Designing a minibinder against a YggS family enzyme

A phenylalanine sits near the end of the C-terminal strand of the target, a YggS family pyridoxal phosphate-dependent enzyme from Neisseria gonorrhoeae. A 94-residue minibinder is modelled against this stretch. All structures and binding outcomes here are computer predictions, with none measured in the laboratory.

Target sequence: GQRDCGENYIQEWYGKTEELADLTDIVWHVIGDVQSNKTKFVAERAHWVHTVCRLKTAVRLSRQRRSLMPPLQVCVEVNIAGEAAKHGVAPEEAVALAVEVAKLPNLVVRGLMCVAKANSSETELKTQFQTMQKLLADLNAAGVKADVLSMGMSDDMPAAIECGATHVRIGSAIFGKRG

Starting binder: QDEYEEELYASIELSIENGRMTIALSDGPEGSEPVYQEFFDNYKEAFKAALEFLDEMEENEEKYSEFFEIPGFKEKFEEFKEEVKKVVEFLENQ

Modelled complex:
Amino acid sequence: GQRDCGENYIQEWYGKTEELADLTDIVWHVIGDVQSNKTKFVAERAHWVHTVCRLKTAVRLSRQRRSLMPPLQVCVEVNIAGEAAKHGVAPEEAVALAVEVAKLPNLVVRGLMCVAKANSSETELKTQFQTMQKLLADLNAAGVKADVLSMGMSDDMPAAIECGATHVRIGSAIFGKRG
Amino acid sequence: QDEYEEELYASIELSIENGRMTIALSDGPEGSEPVYQEFFDNYKEAFKAALEFLDEMEENEEKYSEFFEIPGFKEKFEEFKEEVKKVVEFLENQ
């Protein structure tokens, strides 16, 4: 699904959007990691990016987003559980990053995104998602009008909903070999 | 990165974005299409409507044959529907 917009998926996705350019009602959400050398593809075709976790990435997206297009809708990804191998900015750095991103042209910071730690108990899920609620409140207190919590899929959906998720997804995808 | 790469072949997704529920299908190069979209005031009604629509799709597979004829799609559809059903059950017990 869209959460799998990694480096190879971004190039494949970009090709698909070129073929589907006539279908103007599609809203493209990038929910995978956006490597620095792939930001042009994202800036040309995405409507939302949920995975901004470095100012450098945001600066590139801002520069590459054409000013005549609707602004790119951005969530800052938070590494909510502190897992070293996971994407996202540390929770204590999230508001500062989002404030800096909000100063950039052609982007709109809409809020925050996280992927909860795998195999979390219900209590651990709620703690993680409640931390996200506090970070969103802190972001608003810092002067960025943000209203999005992108969190919740599959097994953690109930906890995410209880904790104010505004953007949720469930998906199933079939992958096959090129042939 | 060997001589074969996995490609997205098909997908079914449900998203809810500030009350707007969308179910979308993708068949690879043909692209993703919303097949159902409606605004709901709360998650309970959105997920219940999604489940009802998925039941209708299952009862009318011929209408959606370009997807149900894809190898593996029906199995993934059933898994997807079960995930939606679990969320409905959770919301009904609130």

The binder's first strand pairs with the target's backbone from T166 to G176, passing that phenylalanine, F175. Its first and third helices reach a target helix bearing M157, P158, I161 and E162. Every substitution is in the binder and is made on the incumbent, the best design so far.

1. Binder I16, in the first strand, shares backbone hydrogen bonding with target V168 and packs against it. Should I16L be considered a gain-of-binding variant? No, predicted binding falls sharply. Leucine keeps the backbone pairing but loses the packing, and binder N18 loses its backbone bond to target T166. New contacts from binder R20 to target Q2 and D4 do not compensate. Isoleucine branches at its β carbon, a shape that favors strands and probably fits V168 better.

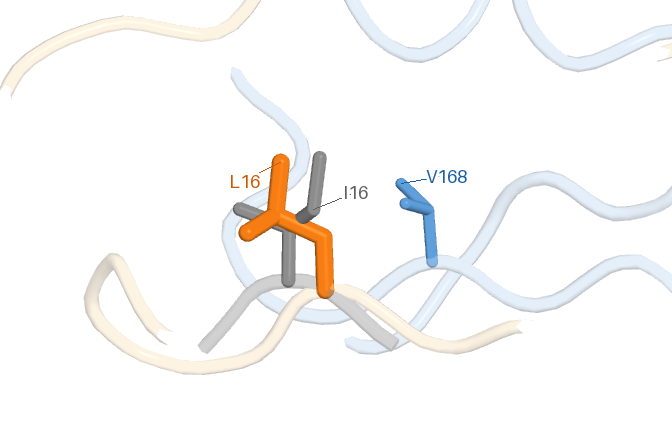
I16L beside target V168, with the old side chain gray, the new one orange and target residues blue. Throughout, dashed lines are the polar contacts of just the one model drawn; the discussion ignores those that don't recur across predictions.

2. Binder E13, in the first strand, grazes target Q2, I170 and G171, while P29 lies in a loop with no lasting target contact. Is predicted binding preserved, improved or reduced following E13A/P29M? It is preserved, and the incumbent stays. A13 still brushes I170 and G171, and M29 just reaches target R178. The binder shifts, losing the salt bridge from its E17 to target R169 and the packing of its F73 on target I174, which suggests that neither is essential.

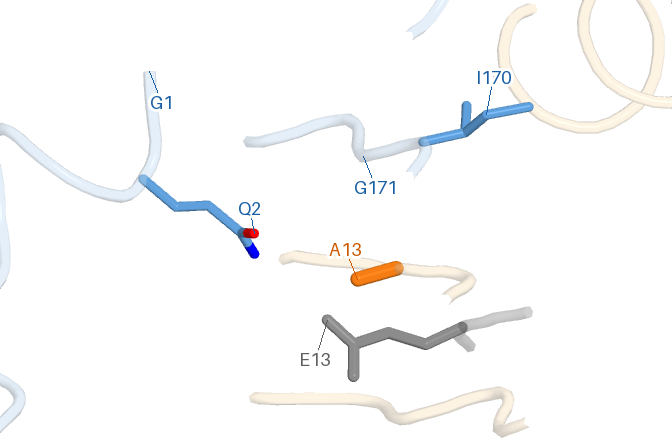
E13A with target G1, Q2, I170 and G171.

3. In the first strand, binder E6 lightly touches target F175 and G176, and L14 pairs with the backbone of target I170. How does E6R/L14H compare with the incumbent? It is predicted to underperform by a wide margin. The model cannot place this binder reliably, so its contacts cannot be read. A polar ring at position 14 may disrupt a greasy environment, but the charge reversal at position 6 could also be responsible.

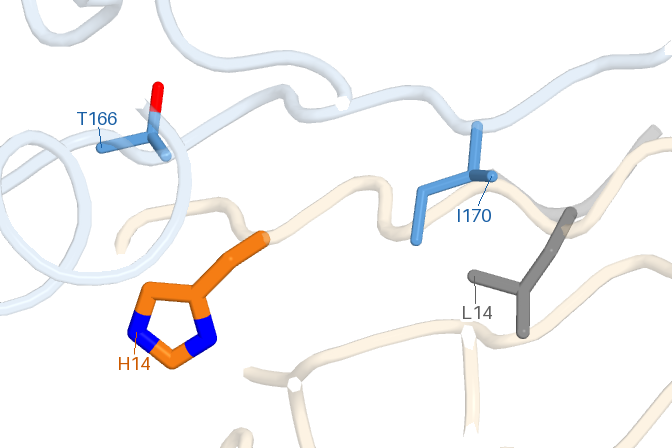
L14H, with the variant laid onto the earlier design's pose, near target T166 and I170.

4. Binder Y9, in the first strand, pairs with the backbone of target I174 and packs on I174 and F175. F47, in the first helix, rests on target M157. Is Y9K/F47M a gain-of-binding variant? No, the predicted effect is neutral, and the incumbent stands. K9 keeps the tyrosine's contacts, extends to target G176 and hydrogen-bonds to the backbone of K177. M47 leaves M157 and only skims target I170. A gain at one position may offset a loss at the other, or both may matter little.

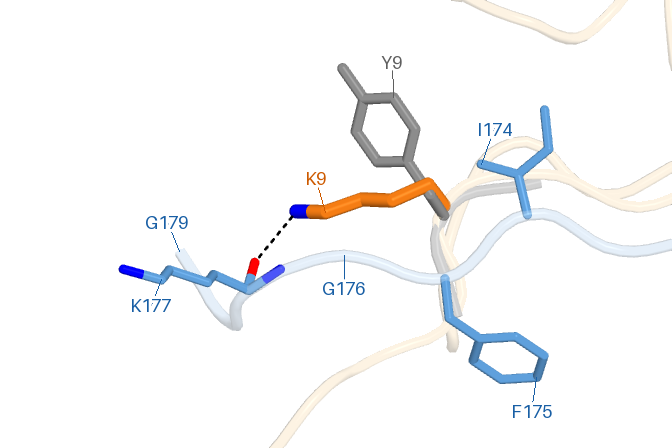
Y9K, with the old binder laid onto the new pose, beside target I174, F175, G176 and K177.

5. Binder V87, in the third helix, packs on target M157. Does V87S preserve, improve or reduce binding? It greatly reduces predicted binding. Serine makes only glancing contact with target M157 and I170, and new packing of binder F47 on I170 does not rescue it. A small polar side chain probably leaves this hydrophobic patch poorly covered and brings in a hydroxyl that is costly to bury.

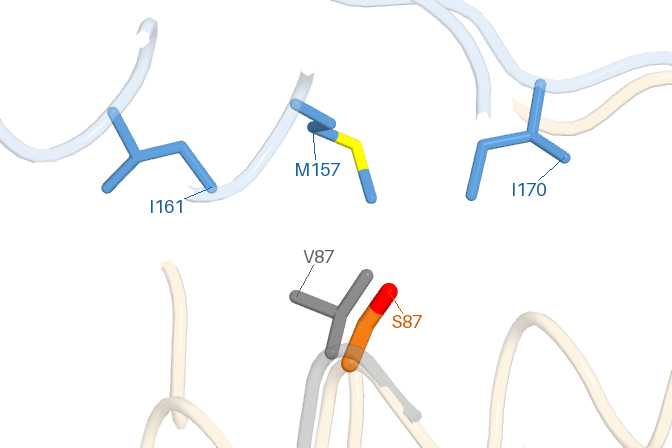
V87S with target M157, I161 and I170.

6. Binder Y9 lies against target I174 and F175, with its backbone bonded to I174. How does Y9L fare against the incumbent? It is predicted to outperform it and becomes the new incumbent. Leucine retains those contacts and also packs on target G176 and R178, though binder F73 comes off I174. A compact hydrophobic side chain may settle against the end of the target strand better than a broad ring. Lysine reached G176 too, but its companion substitution prevents a clean comparison.

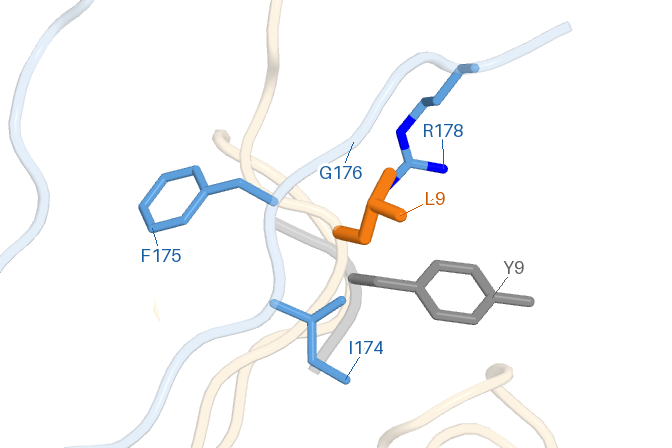
Y9L with target I174, F175, G176 and R178.

7. Binder L9 now pairs with the backbone of target I174 and packs on I174, F175, G176 and R178. Should L9P count as a gain-of-binding variant? No, it loses binding in the prediction. Proline keeps only the F175 contact, and the binder shifts. Its E7 loses the backbone bond to G176, and its L8 leaves F175. Proline has no amide hydrogen and fits strands poorly, so it likely frays this end of the pairing.

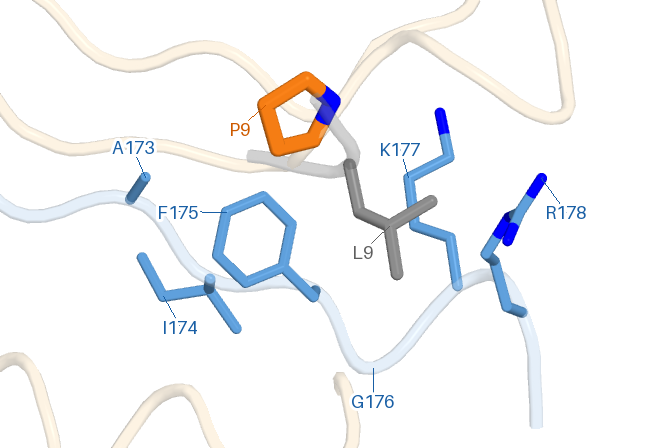
L9P along target residues A173 to R178.

8. Binder F90, late in the third helix, packs on target P158 and E162. Is predicted binding preserved, improved or reduced after F90W? It is improved, and the Y9L/F90W design takes over as incumbent. Tryptophan holds those contacts and adds target I161. The larger ring plausibly covers more nonpolar surface on the target helix.

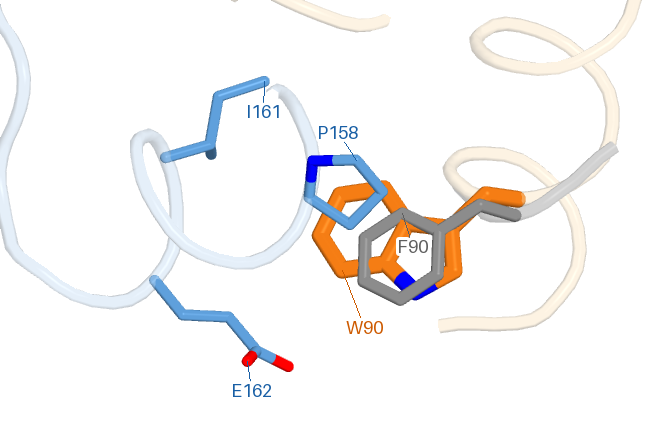
F90W with target P158, I161 and E162.

9. Binder E17, in the first strand, packs on target H29 and H167 and forms a salt bridge with R169. K76, in the third helix, leans on target I174. How does E17H/K76M measure up to the incumbent? It is predicted to do better, and both substitutions are carried forward. The binder shifts, and H17 gives up the salt bridge but hydrogen-bonds to H29 while still packing on both histidines. M76 spreads across target S172, A173 and I174, where an uncharged chain may be easier to bury. The credit cannot be divided between the two.

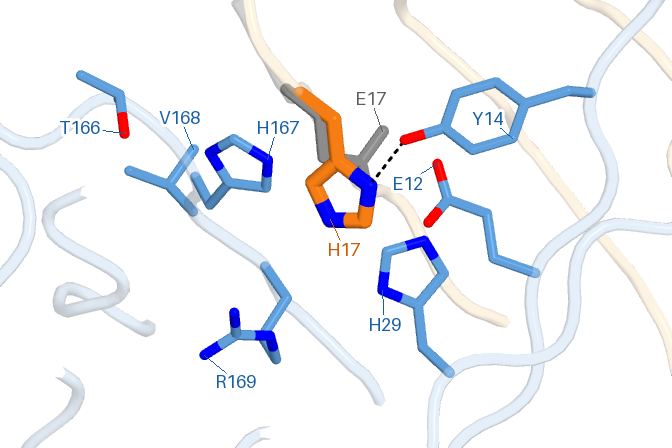
E17H with target H29, H167, R169 and nearby residues.

10. Binder E13 makes only faint contact with target I170 and G171. Is E13D a gain-of-binding variant? No, predicted binding is about level, so the incumbent remains. Aspartate brushes the same residues and target S172. New hydrogen bonds from the backbones of binder G31 and S32 to target K16 and E7 bring no evident benefit. Together with the earlier alanine, this suggests that the side chain at position 13 contributes little.

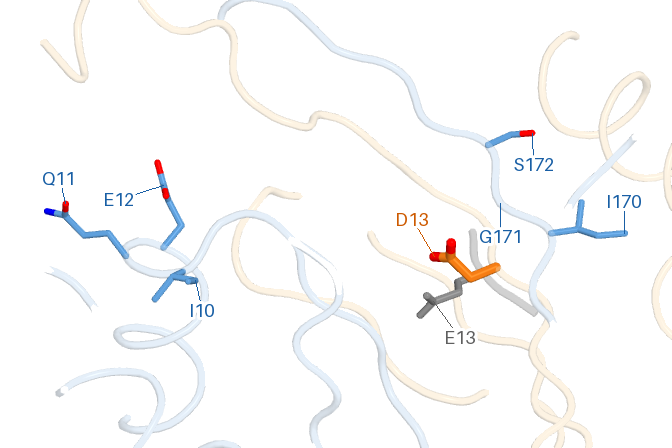
E13D with target I170, G171, S172 and nearby residues.

11. Binder L14 bonds to target I170 through the backbone, and E38, in the third strand, has no persistent target contact. Does L14I/E38K preserve, improve or reduce binding? It reduces predicted binding. I14 keeps the pairing and even adds packing on I170, while K38 stays clear of the target. These contacts do not explain the loss, and either substitution could cause it.

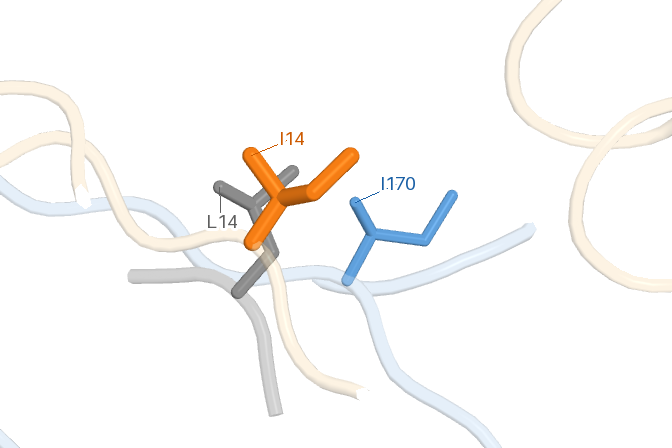
L14I beside target I170.

12. Neither binder A24, in the second strand, nor S32, in a loop, touches the target consistently. How does A24G/S32D compare with the incumbent? It is predicted to match it and is not adopted. G24 remains off the interface, while D32 forms a salt bridge with target R3 as the binder shifts. Exposed salt bridges often yield little because water competes for both charges, though any gain here could be masked by glycine weakening its strand.

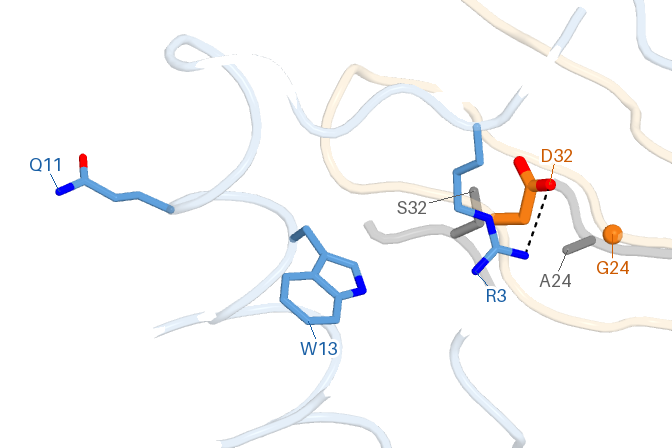
A24G/S32D with target R3, Q11 and W13.

13. Binder Y43, in the first helix, packs on target I161 and V168 and hydrogen-bonds to the backbone of A165. Should Y43I be considered a gain-of-binding variant? No, the model predicts a large loss. Isoleucine still touches I161 and V168 but cannot make the hydrogen bond. Tyrosine probably suits this spot because its ring covers nonpolar surface while its hydroxyl reaches the target backbone.

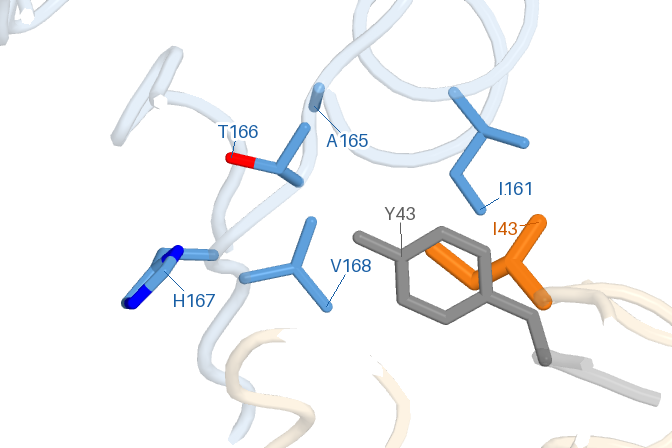
Y43I with target I161 and residues A165 to V168.

14. Binder P29 sits in its loop without a stable target contact, and Y43 spans target I161, A165 and V168. Is predicted binding preserved, improved or reduced following P29A/Y43M? It is reduced, though less severely than with Y43I. A29 gains no regular contact. M43 packs on target I161, T166 and V168 but again lacks the bond to A165. Flexible methionine may fill the space better than isoleucine, although an effect of P29A cannot be excluded.

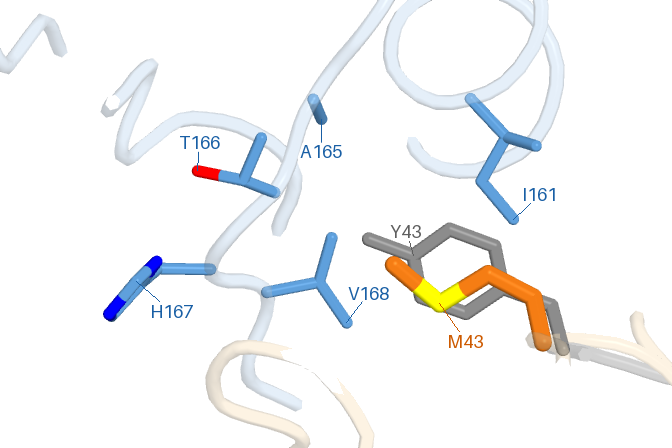
Y43M with target I161 and residues A165 to V168.

15. Binder E7, in the first strand, pairs with the backbone of target G176, and both packs on R178 and forms a salt bridge with it. P71, in a loop, grazes target I174. How does E7S/P71L fare against the incumbent? It is predicted to perform about equally, and the incumbent is kept. S7 retains the backbone bond but loses R178, and L71 is as marginal a contact as proline. The backbone seems to matter more than the charge at position 7.

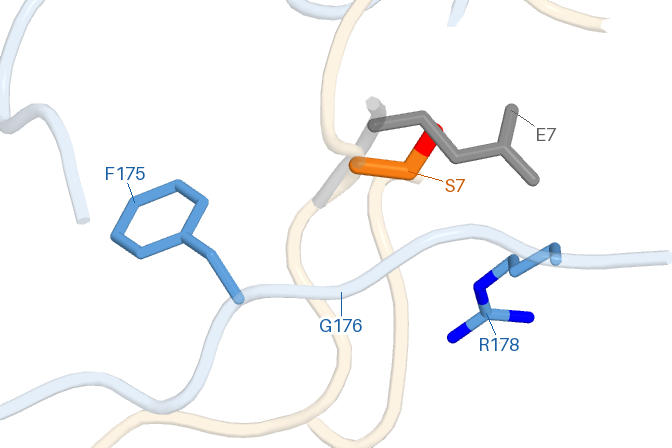
E7S with target F175, G176 and R178.

16. Binder S32 has no dependable contact with the target. Is S32P a gain-of-binding variant? No, the predicted effect is neutral, and serine stays. Proline skims target K16 and W28, and neighboring binder E33 gains a salt bridge with K16. This loop lies outside the paired strand, which may explain why it tolerates proline when position 9 does not.

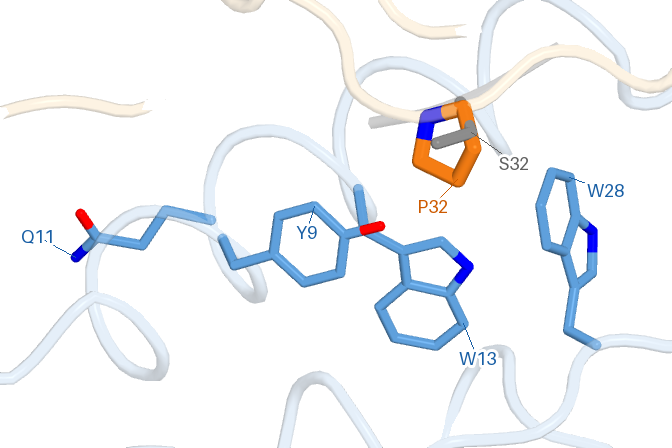
S32P with target Y9, Q11, W13 and W28.

17. Binder Y4, in the N-terminal loop, does not stay in contact with the target. Does Y4F preserve, improve or reduce binding? It preserves predicted binding without displacing the incumbent. Phenylalanine packs on target K177, but a contact between two chain ends is probably too mobile to add much.

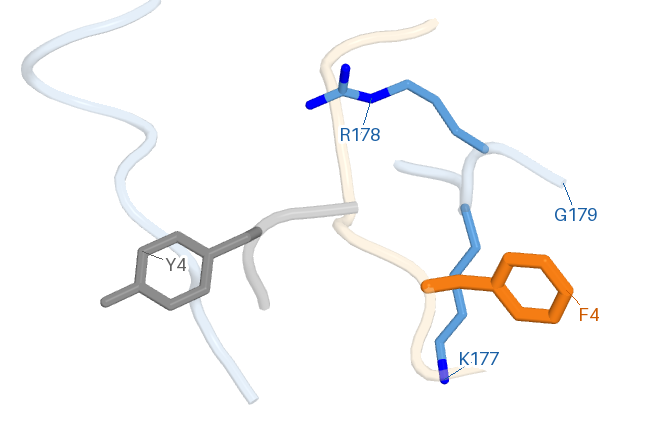
Y4F, with the old binder laid onto the new pose, near target K177, R178 and G179.

The best design overall is Y9L/E17H/K76M/F90W. It is predicted to bind far better than the starting binder, and its interface is modelled with confidence.

Final binder: QDEYEEELLASIELSIHNGRMTIALSDGPEGSEPVYQEFFDNYKEAFKAALEFLDEMEENEEKYSEFFEIPGFKEMFEEFKEEVKKVVEWLENQ

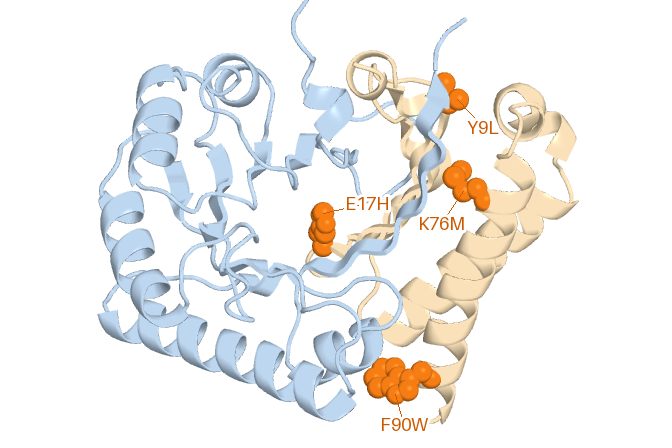
The whole final complex, with the target pale blue, the binder pale orange and the side chains that differ from the start as orange spheres.

The predictions favor an unbroken pairing of binder residues 7 to 18 with the target backbone from G176 to T166. Along this strand they favor leucine at 9 against target I174 and F175, and isoleucine at 16 against V168. Leucine is the safer choice at 14, although both alternatives came with a second substitution.

From the binder's helices, the predictions favor tyrosine at 43 to cover target I161 and V168 and bond to A165, a nonpolar residue such as valine at 87 against M157, and a large aromatic ring at 90 across P158, I161 and E162. Histidine at 17, facing target H29 and H167, and methionine at 76, over S172 to I174, are favored as a pair.

Added salt bridges and loop contacts at the rim bring little predicted benefit. The changes to avoid are proline in the paired strand, leucine at 16, a small polar residue at 87, and an aliphatic replacement for the tyrosine at 43.